Client: The target is a DUF721 domain-containing protein: MENMRDLLRHNLRQSLRALSPADRLASAWPIACGRVLAERGEIVGLEEGTLTVQVADQTWLQQFNATRSILQHDLQKIAGVPITAIHFERKR

The starting nanobody is: EVQLVESGGGVVQPGRSLRLSCAASGFTILSSWMHWVRQAPGKGLEWIGNIYFDGDTDYNPSLKSLVTISRDDSTNTLYLQMNSLRAEDTAIYYCARETAYLRPGSIYYSYSWGKGTLVTVSS

Computed backbone of the complex, before any changes:
Amino acid sequence: MENMRDLLRHNLRQSLRALSPADRLASAWPIACGRVLAERGEIVGLEEGTLTVQVADQTWLQQFNATRSILQHDLQKIAGVPITAIHFERKR
Amino acid sequence: EVQLVESGGGVVQPGRSLRLSCAASGFTILSSWMHWVRQAPGKGLEWIGNIYFDGDTDYNPSLKSLVTISRDDSTNTLYLQMNSLRAEDTAIYYCARETAYLRPGSIYYSYSWGKGTLVTVSS
Repeated sequence: MENMRDLLRHNLRQSLRALSPADRLASAWPIACGRVLAERGEIVGLEEGTLTVQVADQTWLQQFNATRSILQHDLQKIAGVPITAIHFERKR
Repeated sequence: EVQLVESGGGVVQPGRSLRLSCAASGFTILSSWMHWVRQAPGKGLEWIGNIYFDGDTDYNPSLKSLVTISRDDSTNTLYLQMNSLRAEDTAIYYCARETAYLRPGSIYYSYSWGKGTLVTVSS
């Protein structure tokens, strides 16, 4: 095997290789935050462990911020994706 | 800037133990899947194992009884403990980072690895 990238990806746990990180996060989102919050926010990005979530308005932004640490933990656990921070921003 | 610096290599006698270190900077090792990989002279890359964000580990079945991967989150350092070293364990040992990068409609993987540290097992 000549390519480090291929070697690393091939040796991740099978459950993580079967679906993309995006698909796993999309499946985990409603489980982690519940149906009410899930309809009020959308995962739009992940970079260097920081997950970016767009939230419908100021009222829901406050609720998401209040649950940030629990949400980060549950998303990471359910999706199997390293998450070290969540950035919430408003959607207009 | 992401950097991975392996250390702890050197010449050791067969049967001895050795612990390698990987100092990471520019990211937290908790944001990535971290791996150890080696390459013996004249051979291809061989995967040793990895550690997940929660501390769970997977190992190459052929090496599982001989190696242990651990980390120290406070110093952002990854470790490889190797026991009962043999001549065939002579190799360059690499610390490698694998992480996901996601934006709307796109999925990318990002990879980094160090220059390696040489371990020579010789009498």

Consultant: All the structures and binding effects discussed here are predictions, and none has been measured.

Client: The first round is A96L in the binder's CDR3, numbering each chain sequentially. Is it an improvement or a regression in predicted binding?

Consultant: A large regression. Ala96 rests against the target's Leu8, and with leucine in its place no reliable complex emerges. There is probably room for only a small side chain.

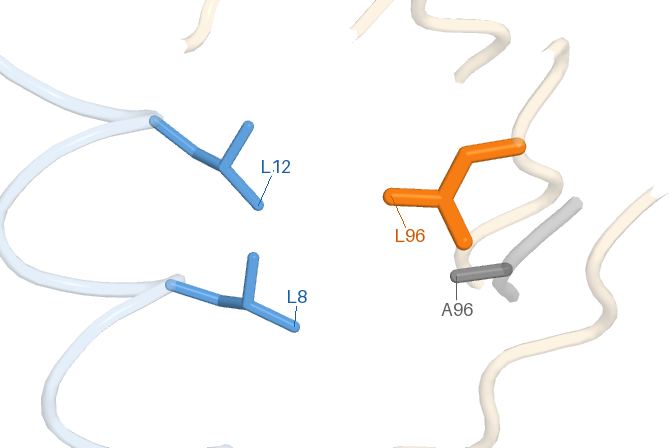
A96L beside target Leu8 and Leu12, with the old side chain gray, the new one orange and target residues blue. Only one of the repeated predictions is pictured each time, with dashes for its possible hydrogen bonds; the description keeps to bonds found in a majority of the models.

Client: How would you characterise the outcome of W33H in CDR1 together with P104M in CDR3?

Consultant: Severely impaired binding is predicted, with no dependable pose. Trp33 covers the target's Leu12, Leu16 and Pro82, while Pro104 only grazes target Val44. Losing the broad tryptophan ring is the likelier cause, but this round cannot separate the mutations.

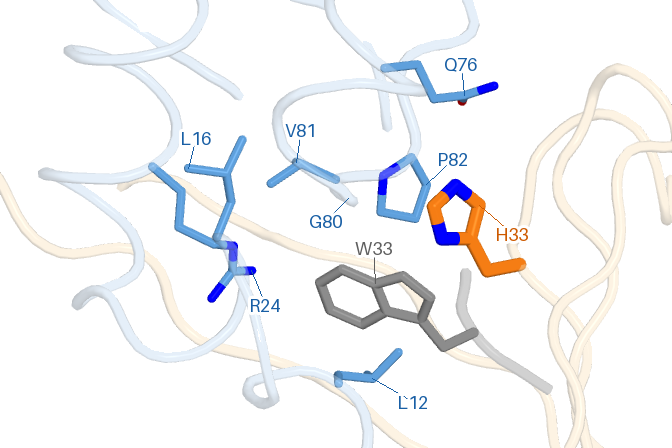
W33H amid target residues including Leu12, Leu16 and Pro82.

Client: True or false: S31W, in CDR1, is predicted to bind less tightly than the current lead.

Consultant: True, so the starting design stays. Ser31 lies at the fringe of the target's Glu48, Gly49, Pro82 and Thr84. Tryptophan may be too bulky there, though the variant's placement is too uncertain to tell.

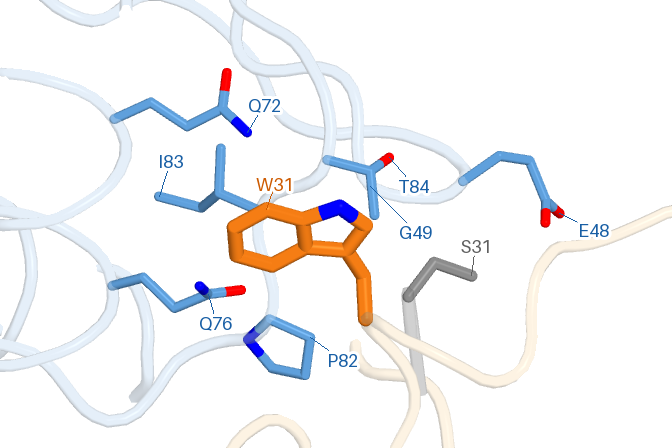
S31W laid onto the earlier design's pose, near target Glu48, Gly49, Pro82 and Thr84.

Client: Does Y101N, in CDR3, outperform the current lead at binding?

Consultant: Yes, it is predicted to, and it becomes the current lead. Like the tyrosine, Asn101 lies against the target's Glu47, but its short amide also hydrogen-bonds to the backbone of target Glu48. Elsewhere, binder Glu98 gains a salt bridge with target Arg9. Either contact could contribute.

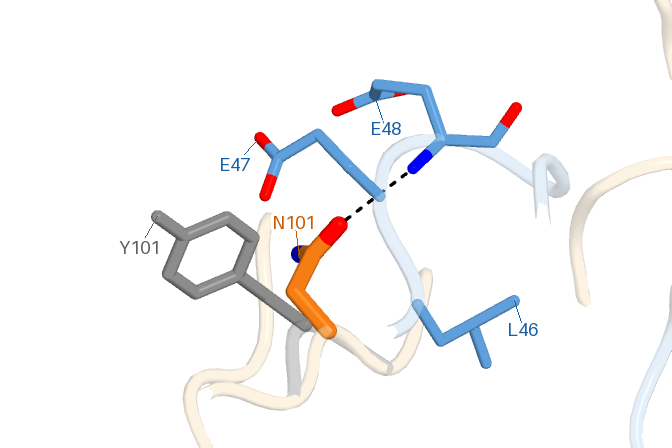
Y101N beside target Leu46, Glu47 and Glu48.

Client: What is your best estimate: does N101K strengthen, weaken or preserve binding?

Consultant: It weakens binding, by this estimate, so Asn101 stays. Lysine forms a salt bridge with the target's Glu47 but gives up the backbone hydrogen bond to its Glu48. That bond seems to be worth more here than an opposite charge.

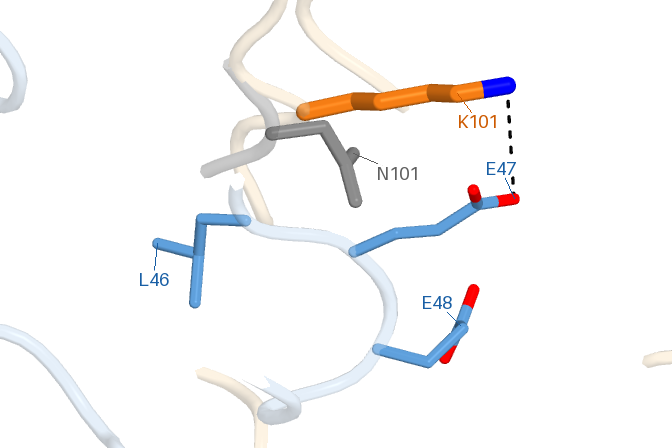
N101K beside target Leu46, Glu47 and Glu48.

Client: Would you label S31F a gain, a loss or neutral for binding?

Consultant: A large predicted loss. Serine's light contact near the target's Gly49 and Pro82 gives way to a complex that cannot be placed with confidence. Both aromatic replacements fare poorly, suggesting that this spot needs something small.

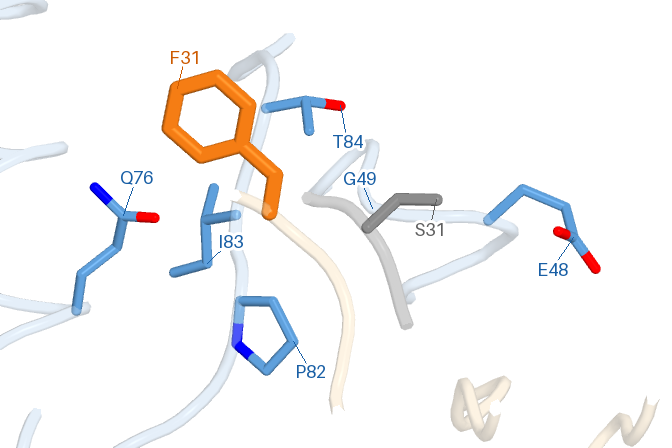
S31F near target Glu48, Gly49, Pro82 and Thr84.

Client: Is D56N in CDR2, combined with Y109R in CDR3, an improvement or a regression?

Consultant: A large regression in predicted binding. Neutral Asn56 loses the salt bridge to the target's Arg13. Tyr109 lies against target Arg9 and Pro21, whereas Arg109 brings a like charge close to Arg9, which also loses its bridge to binder Glu98. Both mutations look ill suited to this positive surface, and neither can be singled out.

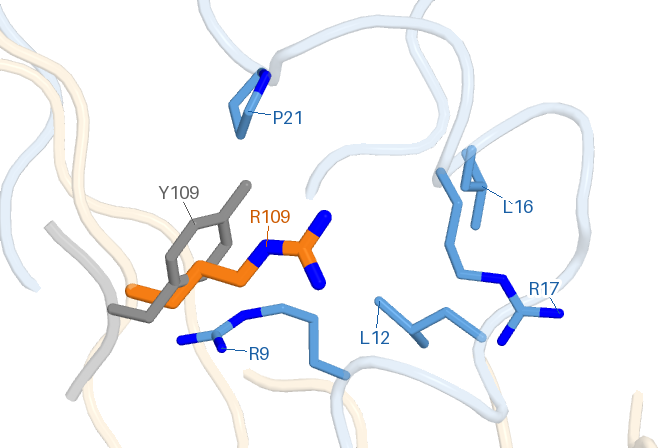
Y109R among target residues including Arg9 and Pro21.

Client: Characterise the binding outcome of W33Y.

Consultant: Greatly impaired, according to the prediction. Tryptophan's fit against the target's Leu12, Leu16 and Pro82 is replaced by no trustworthy arrangement. Being aromatic is apparently not enough, perhaps because tyrosine's single ring covers less of this nonpolar patch.

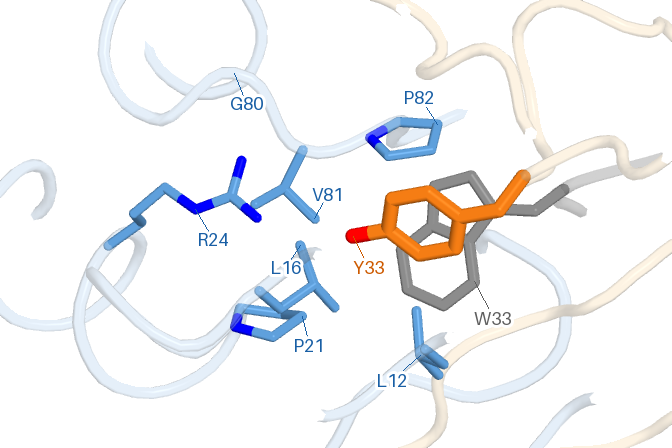
W33Y among target residues including Leu12, Leu16 and Pro82.

Client: True or false: R97H, in CDR3, binds less tightly than the current lead.

Consultant: True, much less tightly in the prediction. Arg97 forms a salt bridge with the target's Glu48, while the shorter, mostly neutral histidine merely brushes target Leu8. Contacts gained elsewhere, including a hydrogen bond from binder Asn50 to the backbone of target Asn11, do not appear to compensate.

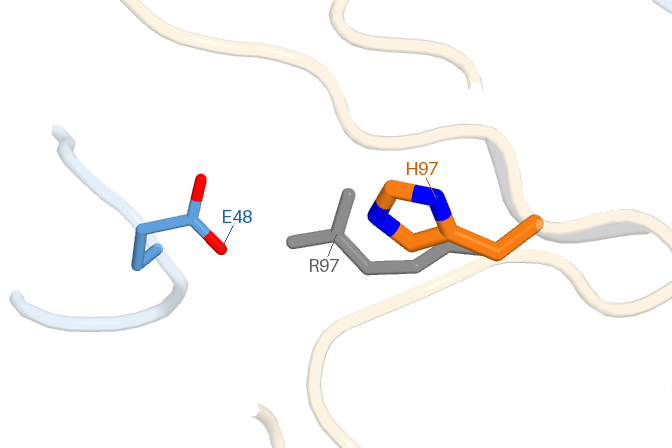
R97H with target Glu48.

Client: Does Y109D outperform the current lead?

Consultant: No, it is predicted to underperform badly, with no credible bound arrangement. Aspartate might seem a natural partner for the target's Arg9, but it removes the ring lying against that residue and target Pro21. Packing probably matters more than charge here.

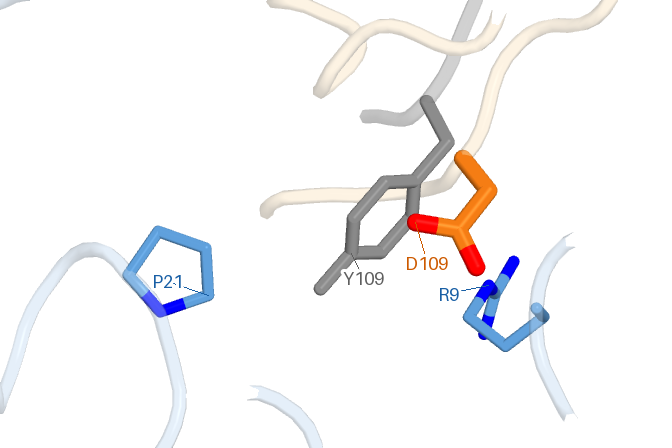
Y109D laid onto the earlier design's pose, beside target Arg9 and Pro21.

Client: Do you expect H35S, in CDR1, to strengthen, weaken or preserve binding?

Consultant: I expect it to weaken binding sharply. His35 sits against the target's Leu8, and the serine variant has no well-defined pose. So small a side chain may leave a gap beside that leucine.

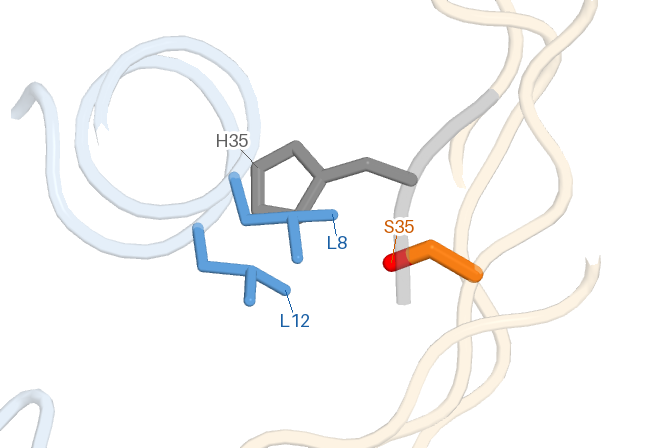
H35S beside target Leu8 and Leu12.

Client: Is Y111L, in CDR3, a gain, a loss or neutral?

Consultant: A large loss in modelled binding. Tyr111 contacts the target's Arg5 and Leu8, while leucine contacts its Met4 and Arg5. Binder Tyr94 and Ala96 also lose their hold on target Met4 and Leu8, respectively, suggesting a poorer fit along this helix.

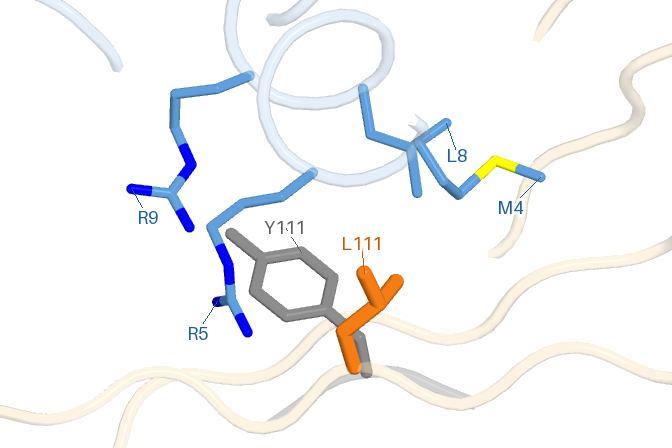
Y111L with target Met4, Arg5, Leu8 and Arg9.

Client: And is Y111W an improvement or a regression?

Consultant: A large predicted regression. Where tyrosine fits against the target's Arg5 and Leu8, tryptophan yields no reliable complex. With both a smaller and a larger replacement disfavored, the site seems sensitive to shape or to losing the hydroxyl.

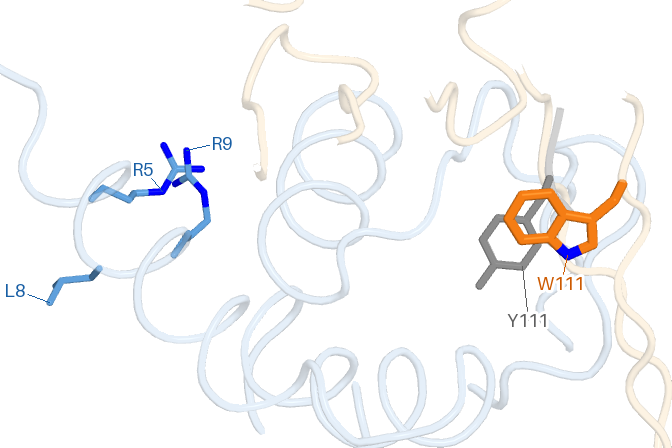
Y111W with target Arg5, Leu8 and Arg9.

Client: How would you characterise R103Y together with I107T, both in CDR3?

Consultant: Improved binding is predicted, and both join Asn101 in the current lead. Position 103 only skims the target's Val44, whether arginine or tyrosine. At 107, the smaller, more polar threonine shifts the contact from target Ala22 to Pro21, while binder Asn101 stops packing against target Glu47. These contacts do not readily explain the gain, and neither mutation can take the credit alone.

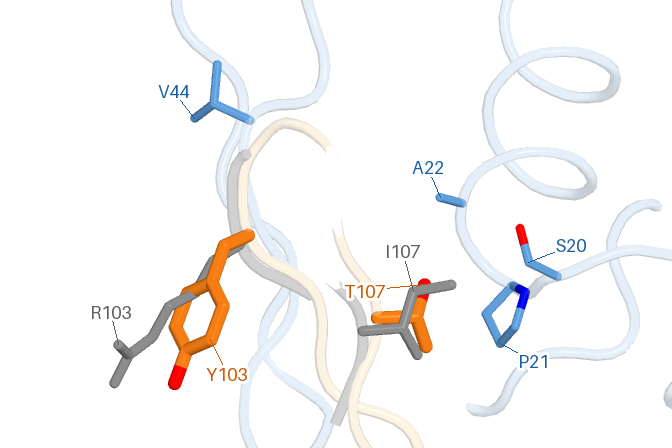
I107T and R103Y with target Ser20, Pro21, Ala22 and Val44.

Client: True or false: Y52I, in CDR2, binds less tightly than the current lead.

Consultant: True, and the computed drop is large. Tyr52 lies against the target's Arg13 and Leu16 and hydrogen-bonds to the Arg13 backbone. Isoleucine, lacking both ring and hydroxyl, keeps no steady contact, and the binder shifts. Its Trp33 leaves target Leu16 for Gln76, Gly80 and Val81, and its Asp56 loses the bridge to target Arg13. Tyr52 probably helps hold the binder in position.

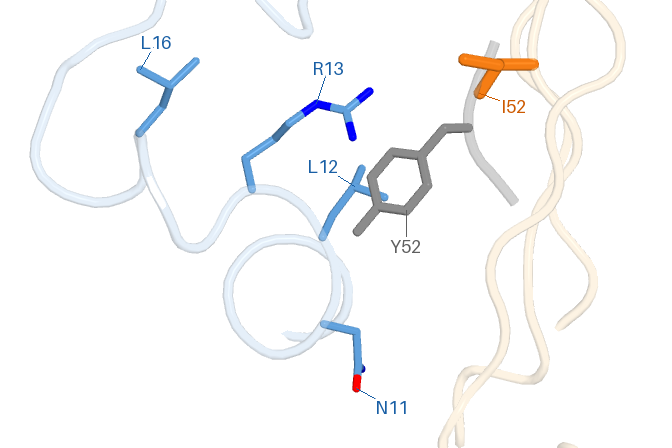
Y52I beside target Asn11, Leu12, Arg13 and Leu16.

Client: Does F53Y, also in CDR2, outperform the current lead?

Consultant: No, they are predicted to perform alike, so Phe53 stays. Either ring rests on the target's Gln76 and Pro82. The added hydroxyl hydrogen-bonds to the backbone of target Lys77, but that may only repay the cost of taking it out of water.

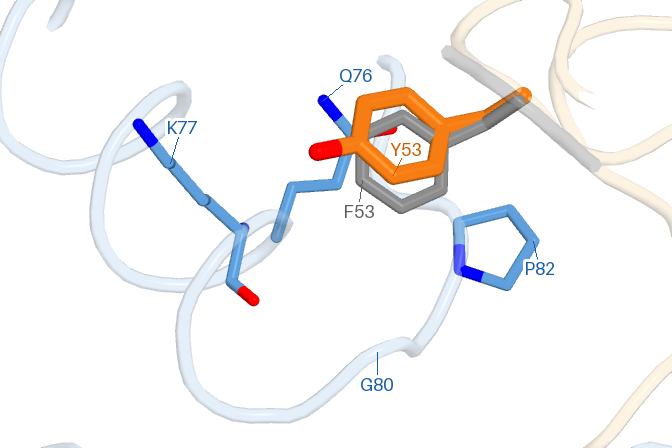
F53Y with target Gln76, Lys77, Gly80 and Pro82.

Client: By your estimate, does E98L in CDR3 strengthen, weaken or preserve binding?

Consultant: It strengthens binding, by this estimate, and is carried forward. Leucine keeps glutamate's packing against the target's Leu8, Arg9 and Leu12 while giving up the Arg9 salt bridge. A nonpolar side chain plausibly suits those two leucines better. Elsewhere, binder Asn50, Asn101 and Pro104 gain contacts with target Asn11, Glu47 and Val44, respectively, while binder Tyr111 loses target Leu8, so the effect may not be purely local.

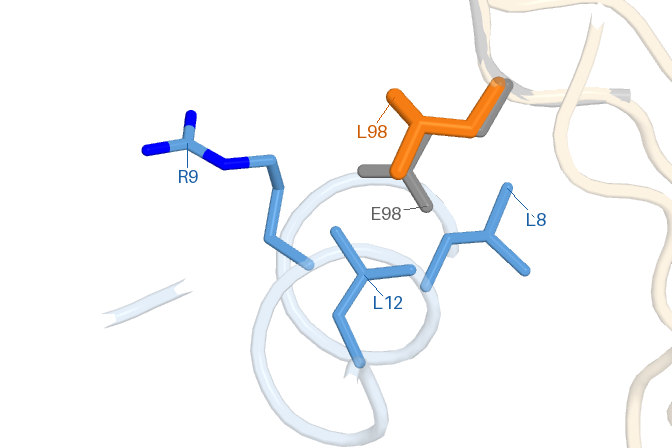
E98L beside target Leu8, Arg9 and Leu12.

Client: Label L98N as a gain, a loss or neutral.

Consultant: A large loss in predicted binding. Asparagine hardly reaches the target's Leu8, Arg9 and Leu12, and binder Thr107 and Tyr108 lose hydrogen bonds to target Ala22 and Glu47. Removing glutamate's charge thus seems insufficient: the position probably needs enough hydrocarbon to fill the space, which leucine supplies best of the three.

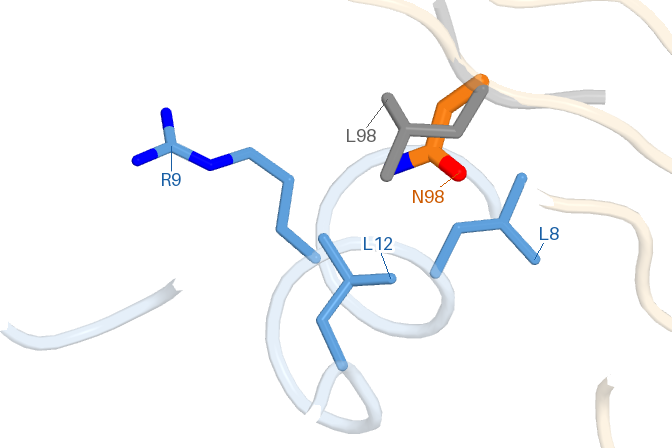
L98N beside target Leu8, Arg9 and Leu12.

Client: Is W33I an improvement or a regression over the current lead?

Consultant: A large regression, as modelled. Isoleucine keeps the target's Leu12 but loses its Leu16 and Pro82. Binder Tyr103 gains a hydrogen bond to target Glu47, while binder Thr28, Asn50 and Asn101 lose contacts. Hydrophobicity alone apparently cannot replace tryptophan's reach.

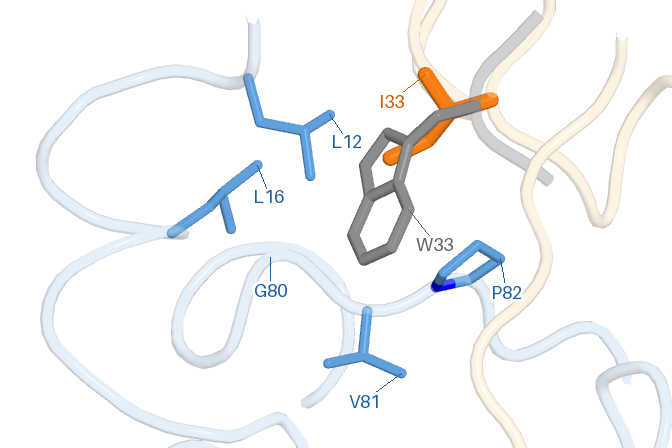
W33I among target residues including Leu12, Leu16 and Pro82.

Client: Which design comes out best overall?

Consultant: The one carrying E98L, Y101N, R103Y and I107T. It has a confidently modelled interface and is predicted to bind far better than the start.

Its sequence is: EVQLVESGGGVVQPGRSLRLSCAASGFTILSSWMHWVRQAPGKGLEWIGNIYFDGDTDYNPSLKSLVTISRDDSTNTLYLQMNSLRAEDTAIYYCARLTANLYPGSTYYSYSWGKGTLVTVSS

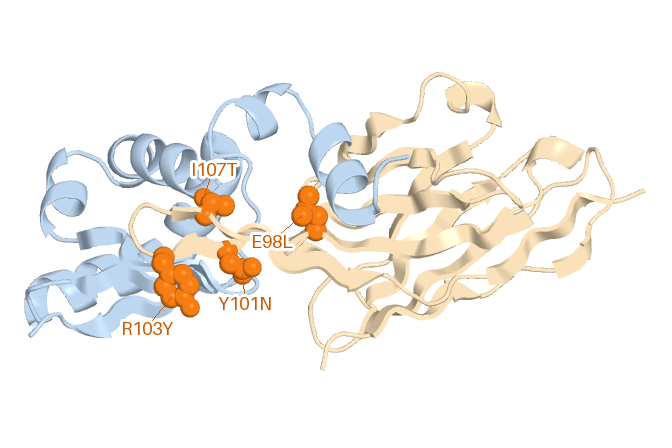
The whole final complex, with the target pale blue, the binder pale orange and side chains that differ from the start as orange spheres.

Client: What does this target want from a binder?

Consultant: The predictions favor closely fitted cover for the target's Leu8, Leu12 and Leu16. On the binder, that means a broad tryptophan at 33, histidine at 35, a small alanine at 96 and a nonpolar leucine at 98. Framework Val37, Leu45, Trp47, Tyr94 and Trp113 cover the target helix around Met4 and Leu7, though no round tests them.

Around that core, they favor binder tyrosines at 52, 109 and 111, lying against target arginines, and binder Arg97 paired with target Glu48. Binder Asp56 and Asp58 pair with target Arg13, although neither is tested alone. CDR3 also grips the target's backbone, with Asn101 bonding to target Glu48, Leu102 to target Leu46 and Thr107 to target Ala22. The binder's Tyr103 and Thr107 are supported only as a pair.

The predictions argue against bulk at binder positions 31 and 96, smaller side chains at 33, 35 and 52, a short polar residue at 98, and replacing the tyrosines at 109 and 111. They also caution against adding polar contacts for their own sake: an extra hydrogen bond at 53 makes no clear difference, and at 98 and 101 a well-fitting neutral side chain is favored over a salt bridge.